Fitting a nanobody to a helical face of a RelE/ParE family toxin

This site asks a binder to cover greasy and charged side chains at the same time. The target, a type II toxin-antitoxin system RelE/ParE family toxin from the DPANN group, presents a mostly helical surface where leucines and aromatic rings lie among acids and lysines. Burying the first kind generally pays, while burying the second without a partner costs energy.

The target sequence is: MSYQLKWSNLALESLEKLPFEIAERILKKLDQVKENPKHFIEGLVGLDFKKVRVGDYRVLVDLLENEKIIAIRDLGHRKNIYKKYKTD

The starting nanobody is: QVQLVETGGGLVQPGGSLRLSCAASGFSVNALGMGWARQVPGKGLEWVSYIKATGTAYYQDSVKGRFTISRDNAKSTVYLQMNSLKPEDTAVYYCATVGNPRGGSPQFASWGQGTQVTVSS

In silico complex, binder last:
């Protein structure tokens, strides 16, 4: 059964700022992911949430298996996205 | 590839109403802004309205108060309710995805085929 995507406002704002071609690639990838989430969703060392890779971009997600929901927290370029989540 | 199909155009008298629909397929567009532009005969393309994925709606001054944009994410459909129509609203109306704004105007990307709206006695 297909998962549903739930977008945070932060993630929607991040997607809006991307060049359209990149946003389209991310959305096409997420359509694949919601059909087979465990194949595409990877854990992150030291963090509670997980990621999906789309070229040089990362989509930060929570996988809610009981609800069949992929909650999209944020997204961004791999060089930048983790800066606001890595804290002391 | 996203595919957008507009419906709901037609001939209407001044003061009348029409509701345009834009059905999206190919991949989910619920996370994208969506909007409408129109091609007025003998003039260039102008934006009419757009709605962000967050639900915030924007309108060109000439249609504000008369037109309402909305979206139904369950149906992947965007609507434009057009009330108090005037002859100058006559145009081909296009649905489009809306990207990162530049210069304060929406950046339309993927387009539908258009639907004719004619406001005439």
């Amino acid at each position: 059964m297909s998962y549903q995507l739930k977008w945070s406002n932060l993630a929607l704002e991040s997607l809006e700022k991307l060049p359209f071609e990149i946003a389209e690639r991310i959305l096409k990838k997420l359509d694949q992911v919601k059909e087979n989430p465990k194949h595409f969703i990877e854990g992150l060392v030291g963090l509670d949430f997980k990621k999906v890779r789309v070229g040089d971009y990362r989509v930060l997600v929570d996988l809610l298996e009981n609800e069949k929901i992929i909650a999209i927290r944020d997204l961004g370029h791999r060089k930048n996205i983790y800066k606001k989540y890595k804290t002391d | 590839q996203v595919q957008l199909v507009e419906t709901g155009g037609g001939l209407v008298q001044p003061g009348g109403s029409l509701r345009l629909s834009c059905a999206a397929s190919g991949f989910s567009v619920n996370a994208l802004g969506m909007g409408w532009a129109r091609q007025v005969p003998g003039k260039g393309l102008e934006w009419v309205s757009y709605i962000k994925a967050t639900g915030t709606a924007y309108y060109q001054d000439s249609v504000k108060g008369r037109f309402t944009i909305s979206r139904d994410n369950a149906k992947s459909t965007v609507y434009l309710q057009m009330n108090s129509l005037k002859p100058e609203d006559t145009a081909v109306y296009y649905c489009a995805t809306v990207g990162n704004p530049r210069g304060g105007s929406p950046q339309f990307a993927s387009w539908g085929q258009g639907t004719q709206v004619t406001v005439s006695s």

All structures here are predicted, and each effect on binding is a computed judgment of the modelled interface, with nothing measured. Residues are numbered sequentially along each chain, without an antibody numbering scheme.

At the start, the nanobody's CDR1 lies against target W7, F20, E24, L27 and K28, CDR2 meets L12 and E16, and CDR3 reaches K17 and F20. Both chains have a position 27 at the interface, so watch which one is meant. Swaps always refer to the binder, and each candidate is built on the running best and compared with it.

The first candidate, A31R in CDR1, underperforms in silico. Alanine's methyl group rests on target W7, whereas the arginine version cannot be placed reliably. A long, charged side chain may be hard to accommodate beside that ring.

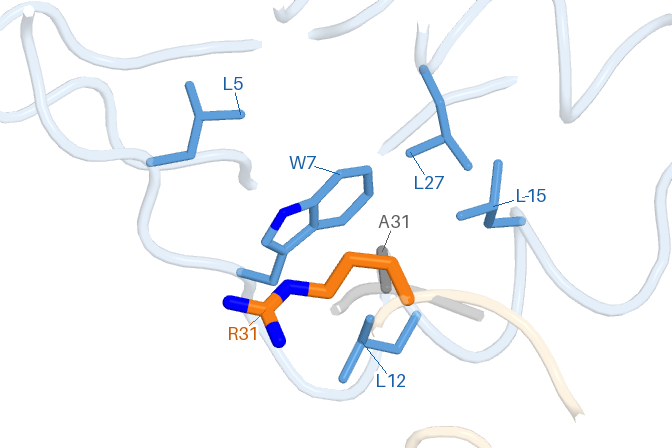
A31R is shown near target W7, L12, L15 and L27, with the old side chain gray, the new one orange and target residues blue. Dashes in these pictures mark polar contacts in a single prediction; only those that persist from model to model count as bonds in the text.

S28I, also in CDR1, underperforms in silico. The serine only grazes target L27 and D31, and with isoleucine the docking becomes uncertain. A greasy branch could be an awkward neighbor for the aspartate, though that is a guess.

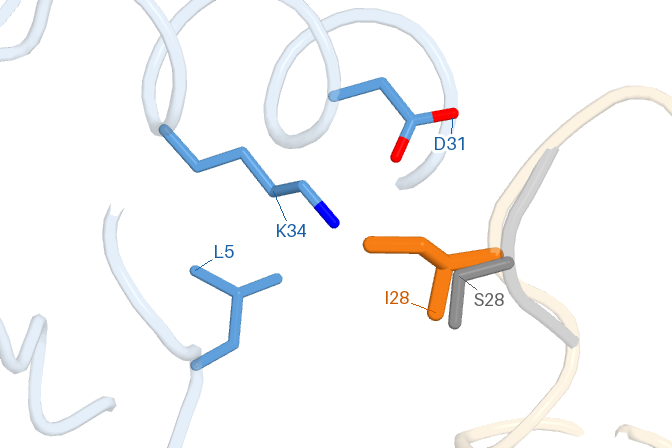
S28I is shown with target L5, D31 and K34.

With L32I, the design underperforms the running best in silico. This CDR1 leucine sits against target F20 and L27, and its isomer yields no dependable placement. Since size and greasiness hardly change, the position of the branch probably matters.

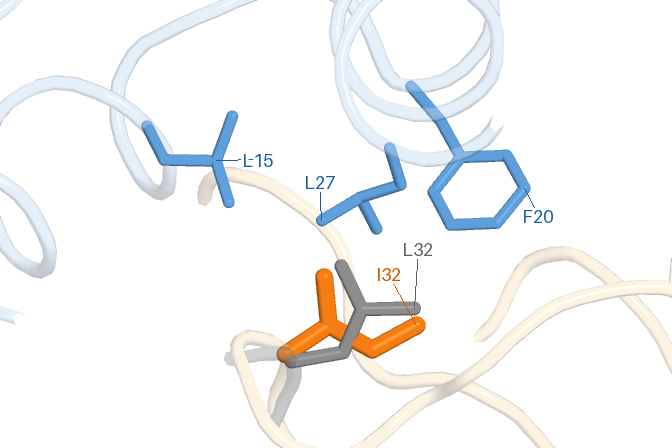
L32I is shown with target L15, F20 and L27.

F27L outperforms the starting design in silico. The CDR1 phenylalanine lies across target E24, L27 and K28, and leucine keeps the last two while letting go of E24. A smaller hydrophobe may settle more easily against this helix. The swap joins the running best.

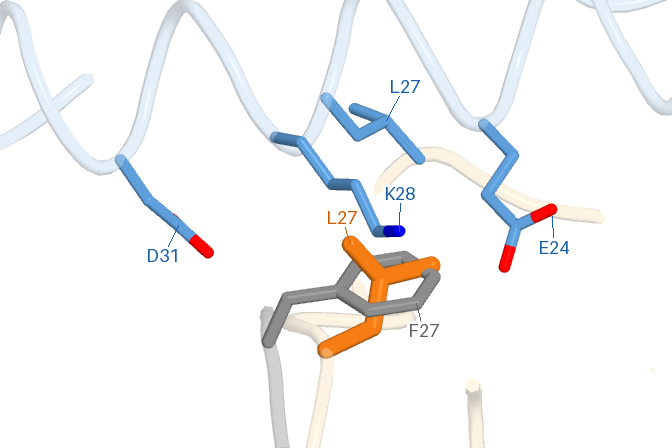
F27L is shown with target E24, L27, K28 and D31.

In CDR3, N100F outperforms the running best in silico by a wide margin and is carried forward. Both residues make a backbone-to-backbone hydrogen bond with target E16, but asparagine leans on K17 and phenylalanine on E16 itself. The ring plausibly covers the glutamate's carbon stem and shelters that bond. Elsewhere, binder Q1 gains a backbone hydrogen bond to target E24 and binder L32 loses contact with F20, so the benefit may not be purely local.

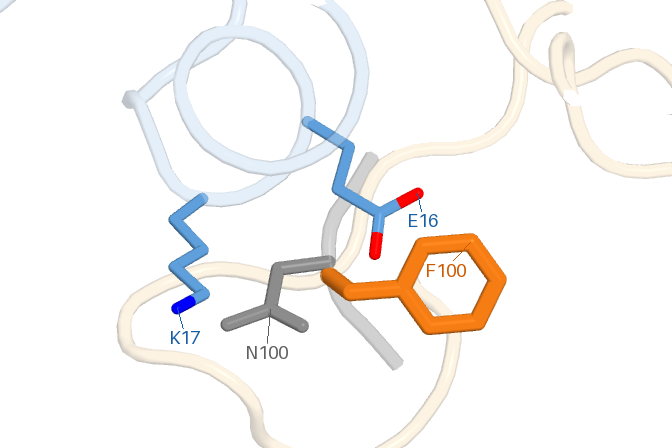
N100F is shown with target E16 and K17.

G99N+P101A, on either side of that phenylalanine, outperforms in silico, and both swaps are kept. Proline only brushes target E16 and K17, while alanine settles on the loop residues L18 and P19. Position 99 goes from skimming E16 to skimming L18, P19 and F20 as well. Binder L27 also gains contact with target F20, and binder K52 nestles against E16. Moving away from glycine and proline may reshape CDR3 helpfully, but neither swap can take the credit alone.

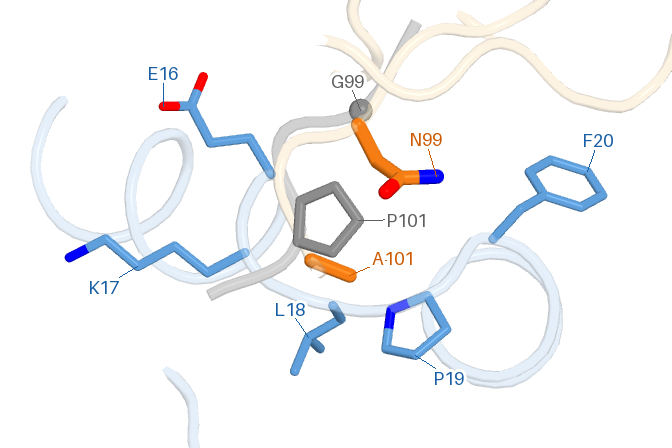
G99N+P101A is shown with target E16, K17, L18, P19 and F20.

L27I+T54K comes out about level in silico and is not kept. Isoleucine retains target F20 and E24 but trades target L27 for K28. In CDR2, position 54 moves from target L12 to N9. Binder V2 gains a backbone hydrogen bond to E24, while binder K52 loses its close fit against E16. The swaps may each be neutral or may cancel.

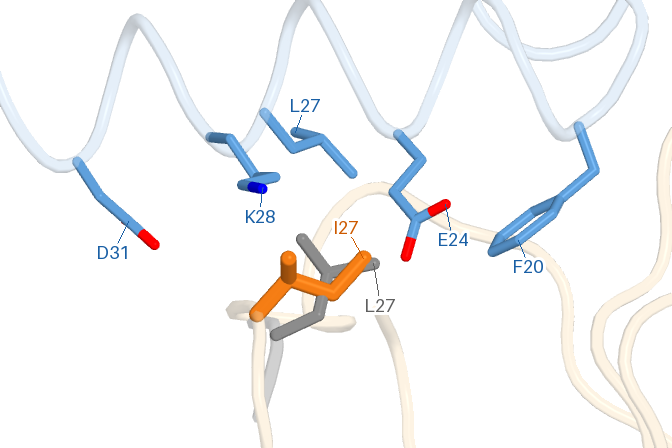
The L27I swap is shown with target F20, E24, L27, K28 and D31.

K52S underperforms badly in silico. This CDR2 lysine lies along target E16 and forms a salt bridge with it. Serine is short and uncharged and hardly reaches the glutamate, so the missing charge pair is the likely cause.

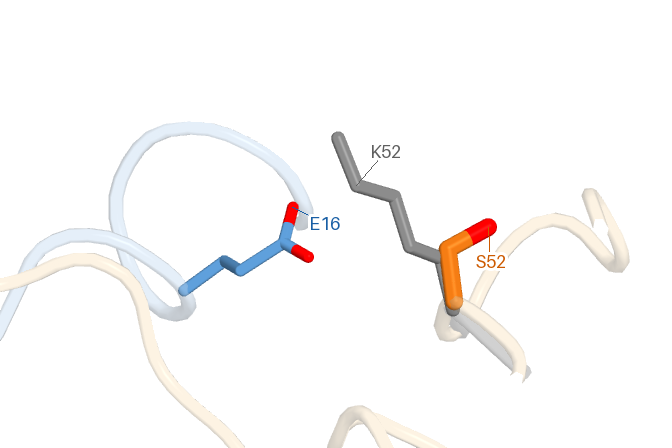
K52S is shown with target E16.

The CDR3 pair N99Q+F100N underperforms in silico. Glutamine gains contact with target E16 and F20 and hydrogen-bonds to the L18 backbone. Asparagine at 100 keeps the backbone bond to E16 but loses the ring's packing. Binder L27, K52 and A101 also loosen from target F20, E16 and L18, respectively. Given the earlier N100F result, losing the ring is the main suspect, and the new hydrogen bond does not rescue the pair.

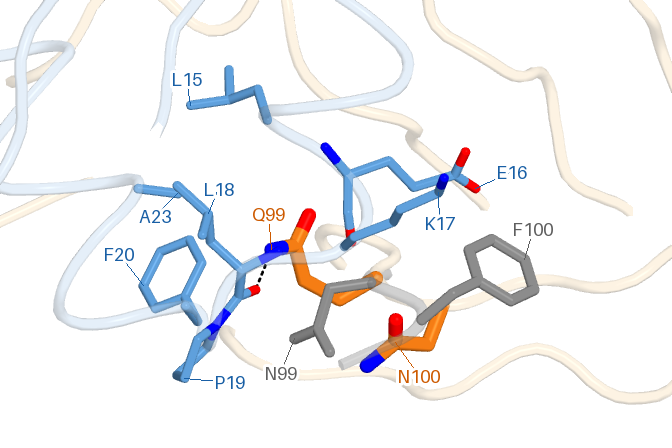
N99Q+F100N is shown with target residues L15 through F20 and A23.

A31P makes no real difference in silico, so alanine stays. Proline keeps target W7 and adds L15 and L27, while binder L27 picks up target K28 and binder L32 picks up L15. Against that, the Q1 bond to target E24 and the K52 packing on E16 disappear. A compact nonpolar ring evidently fits, but its extra contacts bring no net gain.

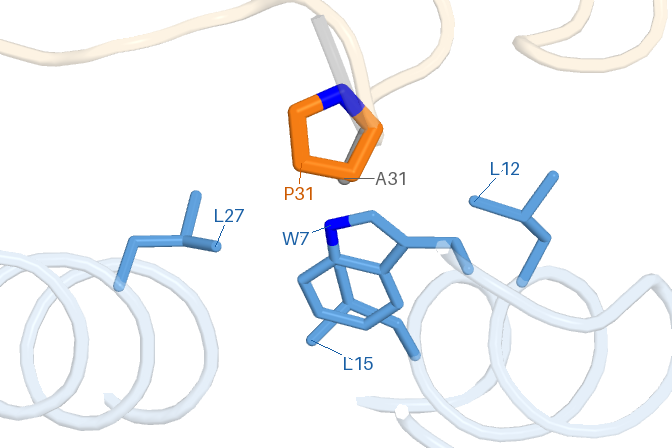
A31P is shown with target W7, L12, L15 and L27.

K52I underperforms the running best in silico by a large margin. Isoleucine offers carbon surface but cannot replace lysine's salt bridge to target E16, and the complex has no reliable predicted arrangement. Together with the serine result, this suggests that the site needs lysine's charge and reach.

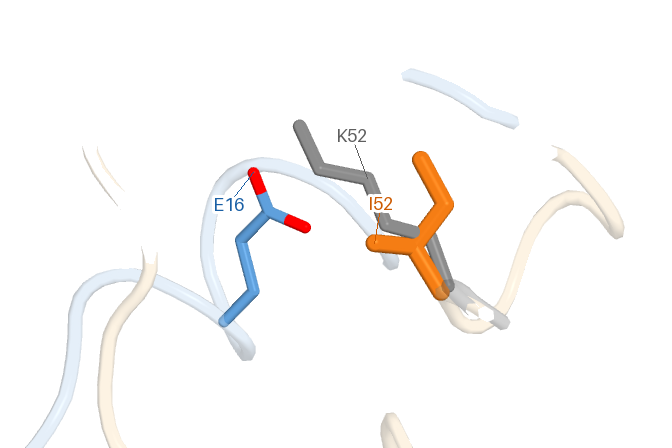
K52I is shown near target E16, with the variant laid onto the earlier design's pose.

S28M+A31M underperforms severely in silico. The original small residues sit near target L27 and D31 (serine) and on W7 (alanine). With two methionines the binder's position is uncertain, so there are no new contacts to interpret. Crowding in CDR1 is plausible, but the blame cannot be divided.

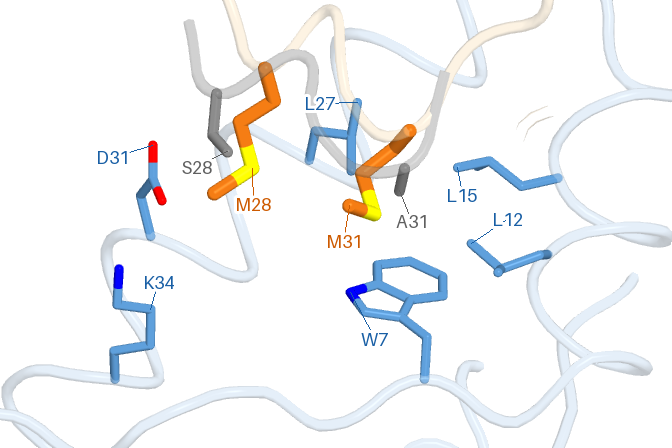
S28M+A31M is shown with target W7, L12, L15, L27, D31 and K34.

S28T roughly ties the running best in silico and is left behind. Threonine turns serine's glancing contact into a hydrogen bond with target D31. An exposed hydrogen bond competes with water, which may be why it earns so little. Threonine is branched like isoleucine, so branching alone seems unlikely to explain the S28I result.

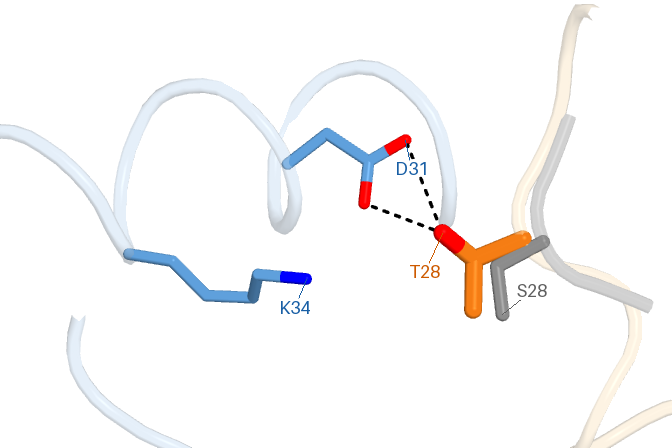
S28T is shown with target D31 and K34.

With L27N, the candidate underperforms heavily in silico. The binder's leucine covers target F20, E24 and L27, while asparagine rests only on K28. CDR3 shifts too: binder T97 and S110 leave F20 and A101 leaves P19, although N99 gains contact with F20. A polar amide seems a poor substitute on this greasy patch, and the disturbance spreads beyond its own loop.

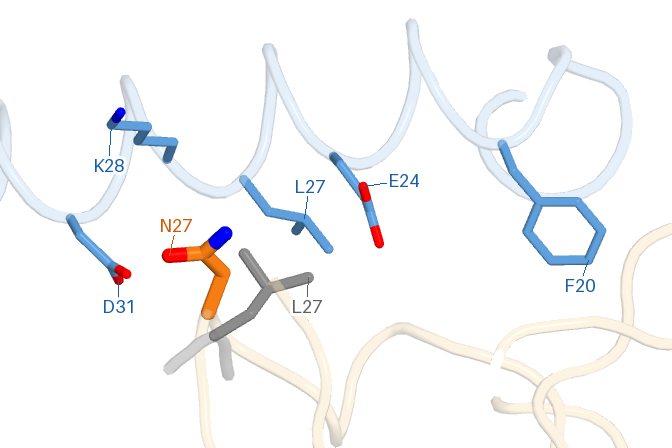
L27N is shown with target F20, E24, L27, K28 and D31.

T54G leaves the in silico result essentially unchanged and is not adopted. Threonine rests on target L12, which glycine scarcely reaches, and binder Q1 loses its bond to E24. Neither contact appears essential.

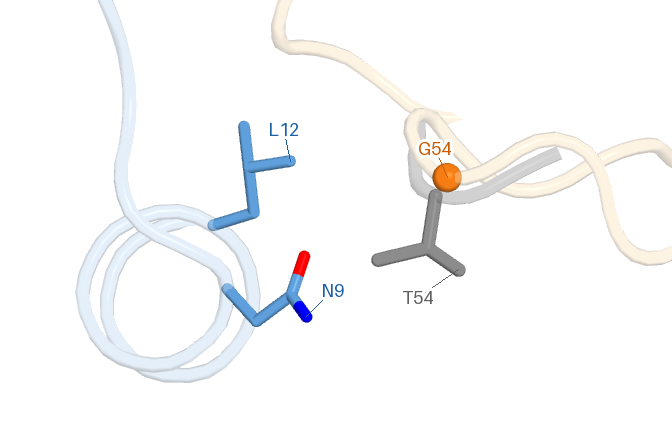
T54G is shown with target N9 and L12.

L27D underperforms in silico. Aspartate gives up leucine's hold on target F20, E24 and L27, forming a salt bridge with K34 but sitting close to the like-charged D31. Binder T97 and S110 leave F20, and Q1 loses its bond to E24. New contacts from binder S28 to target L27, T54 to N9 and N99 to the L18 backbone do not make up the difference. As with asparagine, lost hydrophobic cover is the likely cost, perhaps softened here by the salt bridge.

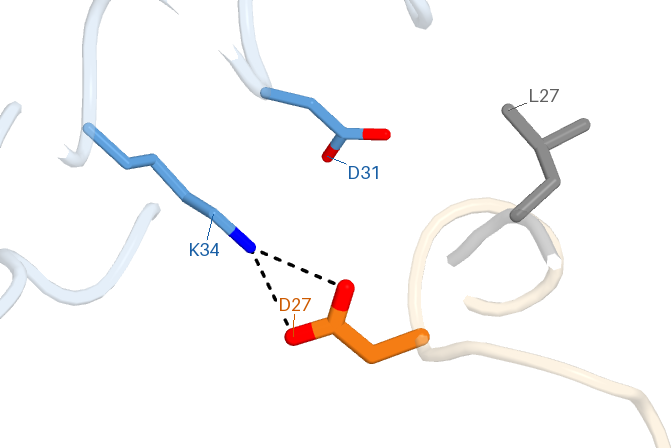
L27D is shown with target D31 and K34, with the old binder laid onto the new pose.

For T54Y, the in silico outcome is about even, and threonine stays. Tyrosine lies against target L12 just as threonine does. With glycine and tyrosine both tolerated, this position seems largely indifferent to size.

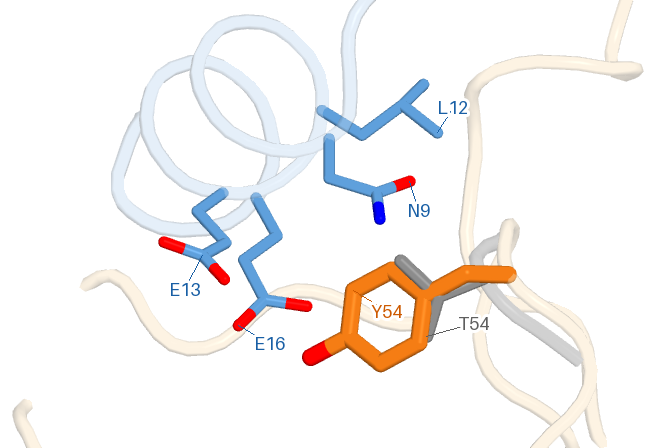
T54Y is shown with target N9, L12, E13 and E16.

S28E+S110G performs on a par with the running best in silico and is not carried forward. Glutamate, like serine, only skims target L27 and D31, while glycine at 110 in CDR3 gives up contact with F20. Meanwhile binder L27 gains target K28, L32 gains L15 and N99 gains P19. These small adjustments may offset the loss.

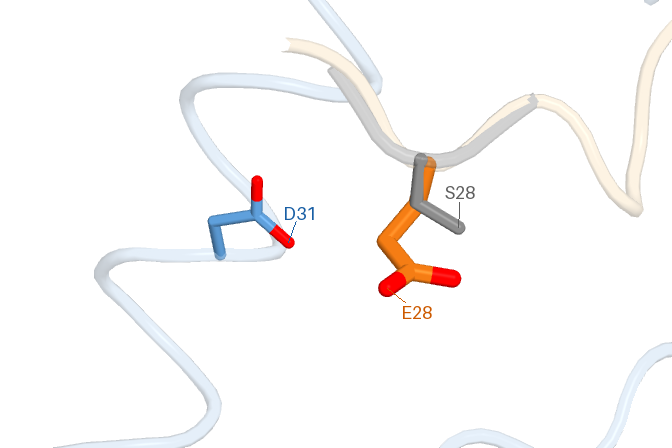
The S28E swap is shown with target D31.

A31Y+A101N underperforms in silico. Tyrosine extends alanine's contact with target W7 to L12 and L27, asparagine stays on L18 and P19, and binder Q1 loses its bond to E24. The contacts do not explain the drop well. Bulk at 31 or a polar group against the nonpolar loop could each be responsible.

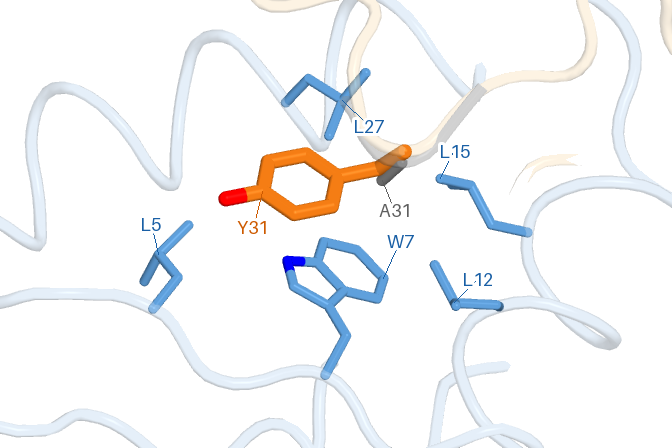
The A31Y swap is shown with target L5, W7, L12, L15 and L27.

The best design overall is F27L+G99N+N100F+P101A, which far outperforms the start in silico and has a confidently predicted interface.

Its sequence is: QVQLVETGGGLVQPGGSLRLSCAASGLSVNALGMGWARQVPGKGLEWVSYIKATGTAYYQDSVKGRFTISRDNAKSTVYLQMNSLKPEDTAVYYCATVNFARGGSPQFASWGQGTQVTVSS

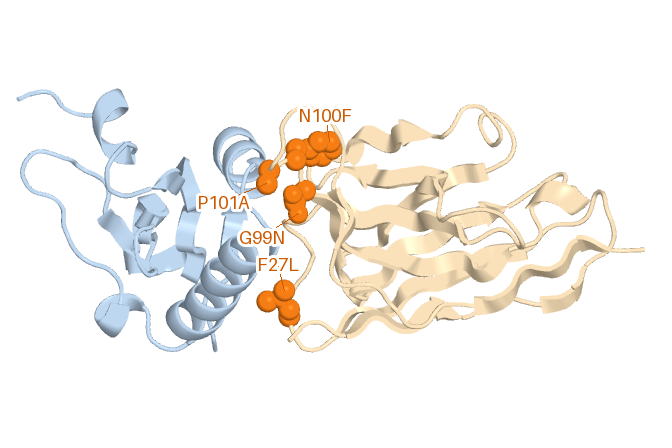
The whole final complex is shown with the target pale blue, the binder pale orange and the side chains that differ from the start as orange spheres.

The predictions favor a binder that engages target E16 in two ways, with a lysine at 52 for the salt bridge and a phenylalanine at 100 that lies on the glutamate while the backbones hydrogen-bond. They also favor hydrophobic cover over target F20 and L27, supplied by leucines at binder 27 and 32. In CDR3, N99 and A101 are favored as a pair, with the alanine resting on target L18 and P19. Against target W7, position 31 does best with something compact and nonpolar, either alanine or proline.

There is more freedom at binder 54, and at 28 among the polar residues tried, but neither offers a predicted gain. The predictions argue against removing K52, putting asparagine or aspartate at 27, using isoleucine at 28 or 32, and placing arginine at 31. Other large residues at 31 are suspect too, though they appear only in paired swaps. Extra hydrogen bonds or salt bridges at the rim are not expected to make up for lost packing around target E16, F20 and L27.